# Design review: a nanobody against a PadR family regulator

The target is a PadR family transcriptional regulator from Bacillota.

Target sequence: MSEKGYLQSDIVKGDKFADKAIYSITNQGKAYFKELMVSCAAGPVPLLFDFNVVITNLNKMDKADALELVSALRRSIQSSAESNEGYAREFADIPLVGRTIFEQQQLLYRALLEWLDHFEGQFLEE

Starting nanobody, numbered sequentially along the chain: EVQLVESGGGLVQPGGSLRLSCAASGRGVDRYSMGWFRQAPGKGRELVASISSSGSSTYYPDSVEGRFTISRDNAKRMVYLQMNSLRAEDTAVYYCAAVLILFGIPLGQYWGQGTQVTVSS

Modelled complex:
Amino acid sequence: MSEKGYLQSDIVKGDKFADKAIYSITNQGKAYFKELMVSCAAGPVPLLFDFNVVITNLNKMDKADALELVSALRRSIQSSAESNEGYAREFADIPLVGRTIFEQQQLLYRALLEWLDHFEGQFLEE
Amino acid sequence: EVQLVESGGGLVQPGGSLRLSCAASGRGVDRYSMGWFRQAPGKGRELVASISSSGSSTYYPDSVEGRFTISRDNAKRMVYLQMNSLRAEDTAVYYCAAVLILFGIPLGQYWGQGTQVTVSS
């Protein structure tokens, strides 16, 4: 840690401990941590979804198959939203900065479902 | 909320062994990933071992790999750090930490008060 940089992160697979959440207590480490947070906050906020590859190719298959894919995507988003609601209830006592991520996720899933319903309506009308 | 209490620190000779314990309590603590960190005077706090919530995955930095072993017993809500082949540079205050990891990010973390380990002739 102190030899190679003041805030290192390992990508934590599954539920393993992520050490980037633990900032160094050296003065140089604390300054670098703040620079990283400012840089992250000032940078682009990409909204990139793997499922967009499905959406942009729906016109390359028959309509029945395309609508089945839309239905599968809707179910996946709904299932994710339900899991998130469960987490929010189970971990209601963690700090605000963690709880707000559950709220953020819920708002995003709602927006995706609203968009998908609108898109499906348009797709059906051609 | 999660609370952590470390024990088992003390004075030990180089080459000796010591086992630290961390008693964990609080709602859902078995869902938390756990770790041991250490901090020597005038130095930054560093990770020395971590273990997943299920106990199936562990991590150690090179400085302690092969000498330290982390384990957990979720039924007893205990986390352990077995330290073997201790060296003077292992002298530090050792802290137990619990981190809730969801969506690939830490959403909450809790720390114990620390236990002193001193390796000295």

Every structure and binding outcome here is a prediction from a modelled interface, not a measurement.

## CDR2 and the CDR3 core

The first variant pairs S52A in CDR2 with L100H in CDR3, and in silico it looks like a large downgrade from the starting design. Binder Leu100 originally rests against target Phe91 and Ile94, while Ser52 only grazes target Asp15. The variant has no reliable pose. A polar histidine may suit that greasy patch poorly, but the two mutations cannot be separated. The starting design remains the template, the best design so far and the base for the next variant.

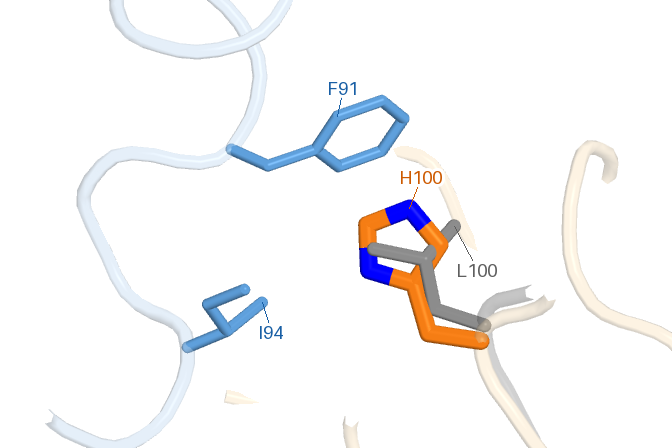
L100H laid onto the template's pose beside target Phe91 and Ile94, with the old side chain gray, the new one orange and target residues blue. Each close-up shows one of several predicted models, with close polar atoms joined by dashes; only those that persist from model to model count as bonds in the text.

In terms of predicted binding, S50P with T58S in CDR2 is neither a gain nor a loss. Neither original residue holds a steady contact. In a shifted pose, Pro50 brushes target Asp19 and Ile22, Ser58 hydrogen-bonds to that aspartate, and binder Phe37 and Leu47 meet target Thr26 and Ile22, respectively. The extra contacts bring no evident benefit, and the pair is dropped.

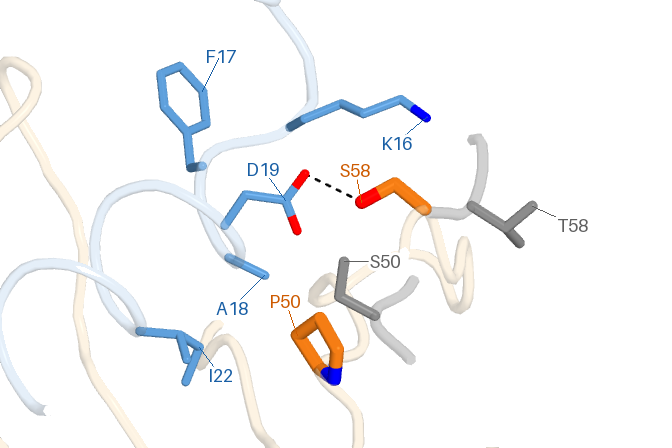
S50P and T58S, with target Phe17, Asp19 and Ile22.

I101E with L107F in CDR3 yields a binder predicted to grip far less firmly than the template, which is retained. Binder Ile101 only skims target Gly14, Phe17 and Ala18, whereas Leu107 nestles against target Gly98, Ile101 and Phe102. The variant cannot be placed with confidence. The larger ring may crowd its site, the new charge may be costly to bury, or both.

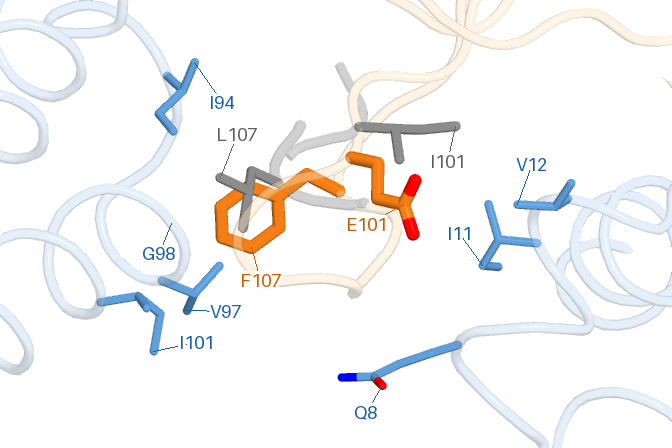
L107F and I101E, with target Ile11, Ile94, Gly98 and Ile101.

When F103Y is introduced into CDR3, predicted binding improves. Tyrosine keeps the phenylalanine's contacts with target Tyr87, Ile101, Phe102 and Gln105 and adds a hydrogen bond to target Asn84. Binder Arg27 also settles against target Glu90. The gain plausibly comes from a hydroxyl finding a polar partner at no cost to aromatic packing. This variant becomes the template.

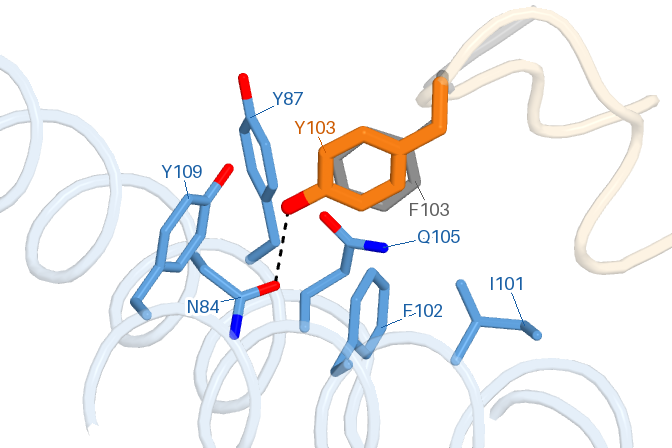
F103Y, with target Asn84, Tyr87, Ile101, Phe102 and Gln105.

## CDR1 and the CDR3 flank

The Q109E mutant should bind about as well as the template. In CDR3, Gln109 makes only glancing contact with target Ala21 and Ile25, and the glutamate finds no steady partner. The pose moves and binder Arg27 loses its packing against target Glu90. Position 109 seems to contribute little here, and the template is unchanged.

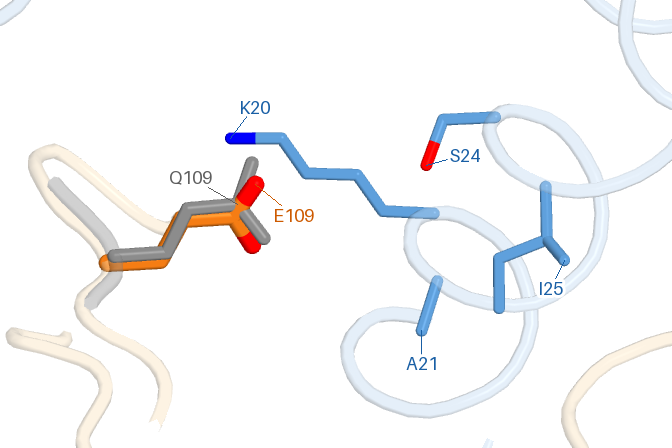
Q109E, with target Lys20, Ala21, Ser24 and Ile25.

Checked in silico, R31N in CDR1 with P106T in CDR3 looks like a wash. Binder Arg31 lies against target Glu90 and Phe91 and forms a salt bridge with the glutamate, while asparagine keeps only the Phe91 contact. Thr106 grazes target Ala21, where proline had no steady contact, and the shifted pose brings binder Ile101 onto target Ile11. The salt bridge may be dispensable, or its loss offset. Neither mutation is kept.

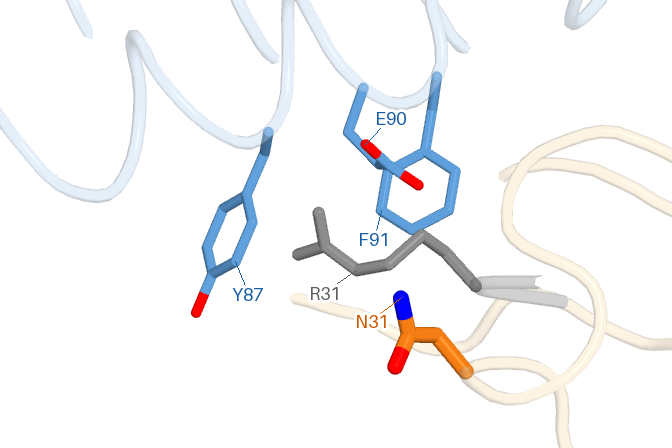
R31N, with target Tyr87, Glu90 and Phe91.

For modelled binding, G28S in CDR1 together with Q109E is an improvement over the template. Binder Gly28 hardly reaches target Glu90 and Phe91, but in the adjusted pose serine both lies against Glu90 and hydrogen-bonds to it. Binder Glu109 again lacks a steady partner. Since Q109E alone is neutral, the serine is the likely source of the gain, its small hydroxyl being a good donor for a carboxylate. Both mutations enter the template.

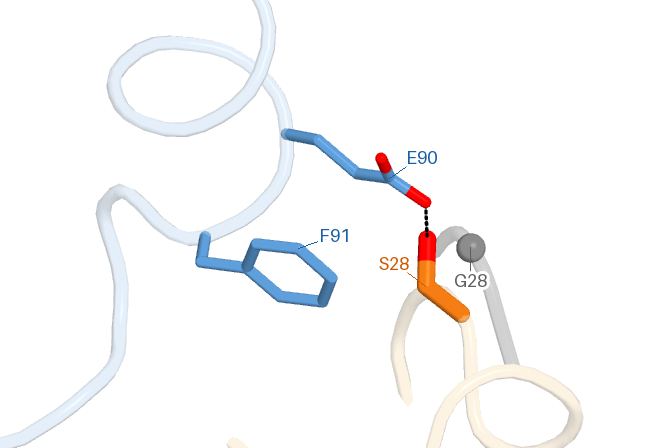
G28S, with target Glu90 and Phe91.

## The CDR3 leucines

L102I yields a binder expected to hold the target about as firmly as the template does. Although the pose shifts, both isomers contact target Tyr87, Phe91 and Phe102. This aromatic cluster appears to accept either branching pattern in a nonpolar side chain of this size. The template keeps leucine.

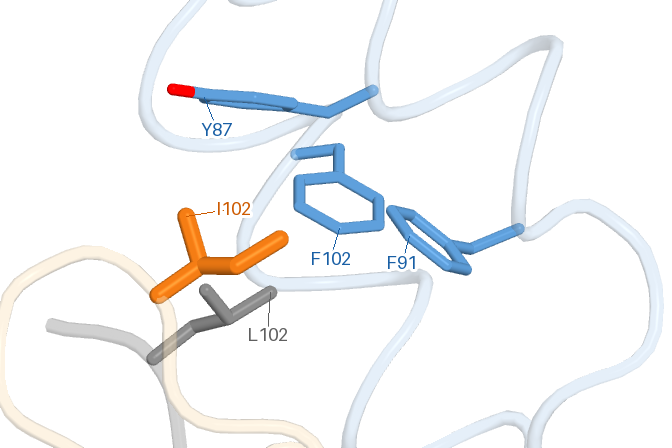
L102I, with target Tyr87, Phe91 and Phe102.

When L107T is introduced, computed binding declines. Leucine's packing against target Gly98, Ile101 and Phe102 gives way to faint contact with target Ile94 and Gly98. As the pose moves, binder Tyr32 also leaves target Phe91. A glycine in a helix leaves a hollow on its surface, and threonine is probably too short and polar to fill the one at Gly98. Leucine stays.

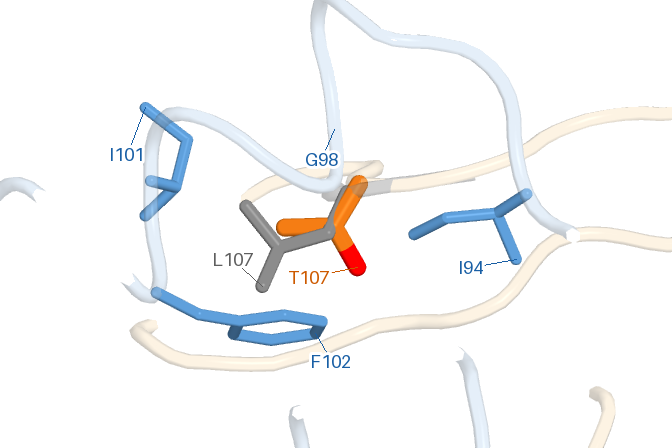
L107T, with target Ile94, Gly98, Ile101 and Phe102.

## Around target Phe17 and Glu90

The double mutant with S33D in CDR1 and G108A in CDR3 should bind more avidly than the template. Binder Ser33 only brushes target Asp19, whereas Asp33 sits against target Phe17. Binder Gly108 skims target Pro95, whereas Ala108 rests on target Ile94. The pose shifts, bringing binder Arg27 against target Asp93 and taking binder Tyr32 off target Phe91. A methyl group beside isoleucine makes chemical sense, and aspartate beside phenylalanine is harder to explain, but neither is tested alone. Both are carried forward.

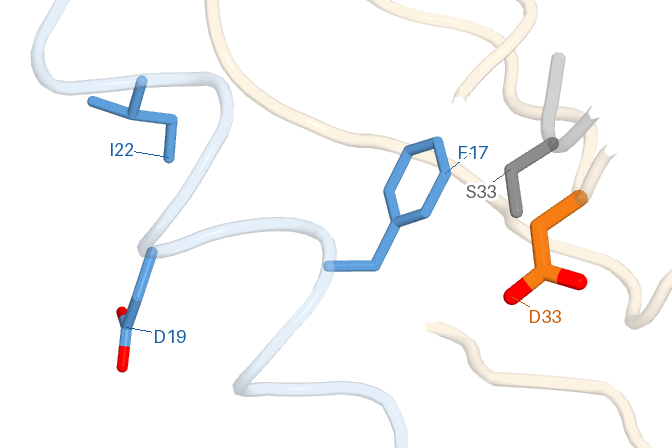
S33D, with target Phe17, Asp19 and Ile22.

In silico, R31M with P106G looks like a severe downgrade, so the template stands. There, binder Arg31 contacts target Phe91 and pairs with Glu90, and binder Pro106 now leans on target Lys20. No trustworthy pose emerges for the variant. The earlier Asn31 variant tolerates losing the salt bridge, so that alone is an unlikely cause. Glycine may loosen CDR3, or methionine may fit poorly.

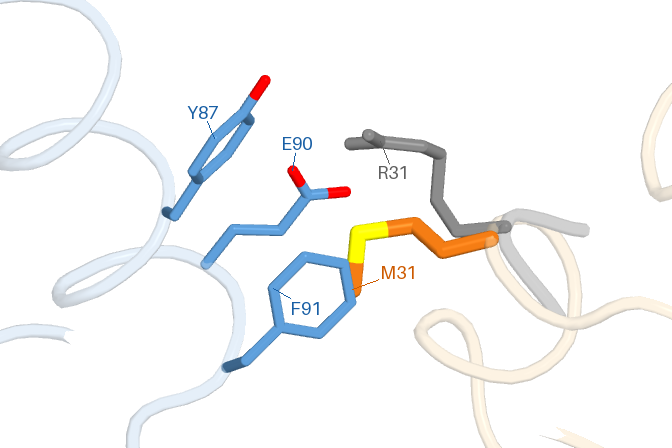
R31M laid onto the template's pose, with target Tyr87, Glu90 and Phe91.

In predicted binding, R27N in CDR1 with Y59I in CDR2 is level with the template. Binder Arg27 hydrogen-bonds to the backbone of target Arg89 and Glu90 and touches Asp93. In a shifted pose, asparagine keeps only the Glu90 bond. Binder position 59 goes from grazing target Lys13, Gly14 and Asp15 to grazing just Asp15. Neither large side chain seems essential, and the pair is not adopted.

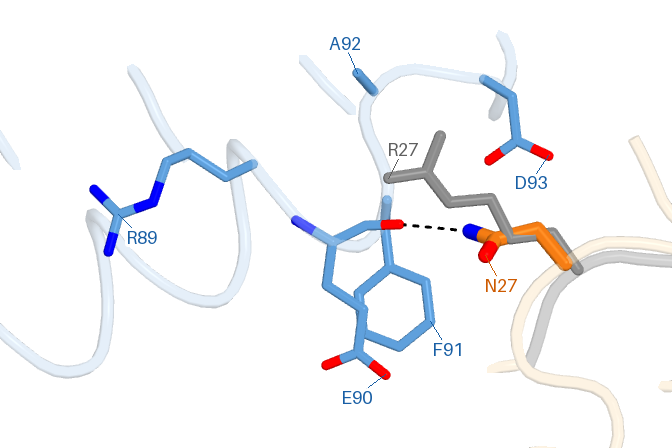
R27N, with target Arg89, Glu90 and Asp93.

R31K in CDR1 with V99A in CDR3 gives a binder modelled to grip about as firmly as the template. Lysine keeps arginine's contact with target Phe91 but loses Glu90, and alanine still reaches target Phe17, as valine does. The pose moves and binder Glu109 gains a salt bridge to target Lys20, which may compensate. The template is unchanged.

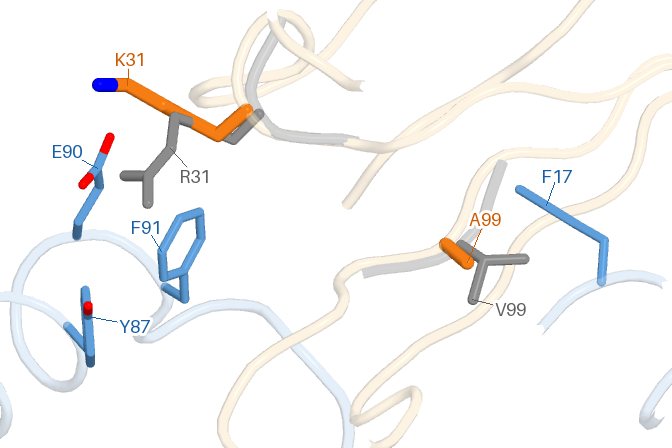
R31K and V99A, with target Phe17, Tyr87, Glu90 and Phe91.

## Around target Gly98

When L107E is introduced, predicted binding weakens. In a shifted pose, glutamate still reaches target Gly98 but gives up leucine's contacts with target Ile101 and Phe102. As with threonine, lost nonpolar packing is the likely cause, perhaps compounded by placing a charge on a hydrophobic surface. The mutation is discarded.

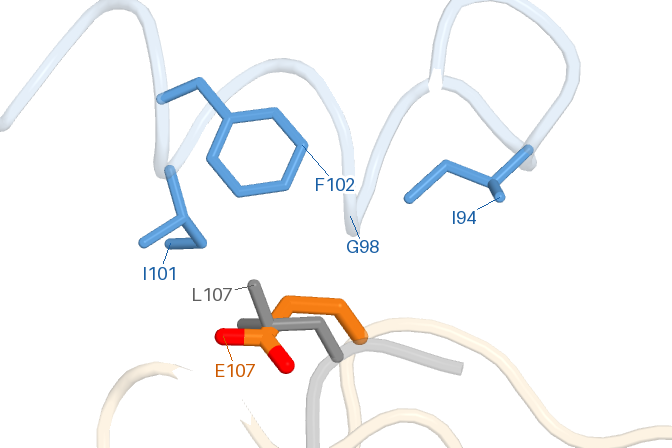
L107E, with target Ile94, Gly98, Ile101 and Phe102.

The CDR3 mutant combining L107R and Y110D should bind far less avidly than the template. It replaces the leucine seated on target Gly98, Ile101 and Phe102, along with a tyrosine that only skims target Asp93, Ile94 and Pro95. No dependable pose results. A long, charged arginine probably mismatches the leucine's site, though binder Asp110 could also repel target Asp93. Neither is kept.

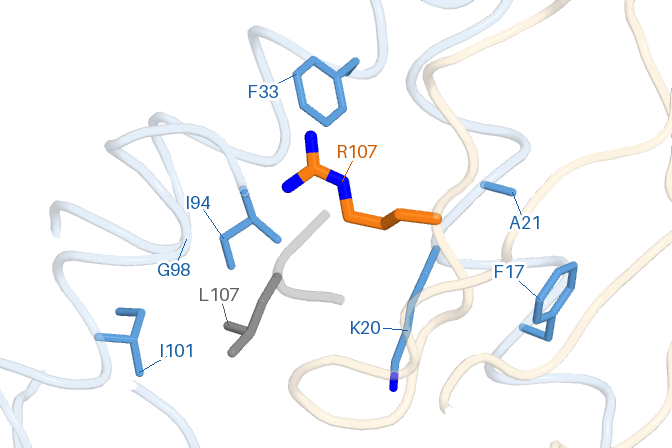
L107R laid onto the template's pose, with target Ile94, Gly98 and Ile101.

## The whole interface

The best design carries G28S, S33D, F103Y, G108A and Q109E. It is predicted to bind far better than the starting nanobody, with moderate confidence in the modelled interface.

Final sequence: EVQLVESGGGLVQPGGSLRLSCAASGRSVDRYDMGWFRQAPGKGRELVASISSSGSSTYYPDSVEGRFTISRDNAKRMVYLQMNSLRAEDTAVYYCAAVLILYGIPLAEYWGQGTQVTVSS

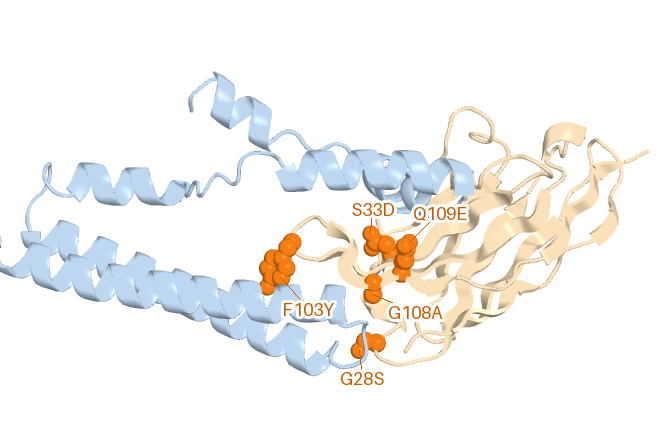
The final complex, with the target pale blue, the binder pale orange and side chains that differ from the start as orange spheres.

The predictions favor a hydrophobic CDR3 core, with Leu100, Leu102, Tyr103 and Leu107 covering target Tyr87, Phe91, Ile94, Gly98, Ile101 and Phe102. Binder position 102 accepts leucine or isoleucine, 103 benefits from an aromatic ring that can also hydrogen-bond to target Asn84, and 107 does best with leucine among the residues tried.

Around that core, they favor a small hydrogen-bond donor at binder position 28, facing target Glu90, and the binder pair Asp33 and Ala108, against target Phe17 and Ile94. Framework Phe37, Arg45, Leu47 and Trp111 cover the target helix from Phe17 to Ile25, but their preferences are untested. Binder positions 27, 31 and 109 tolerate some other polar residues, and added CDR2 contacts bring no predicted gain.

The clearest thing to avoid is a polar or charged residue at binder position 107. The pairs S52A with L100H, I101E with L107F, R31M with P106G, and L107R with Y110D are also strongly disfavored in the predictions, though the blame within each pair is unresolved.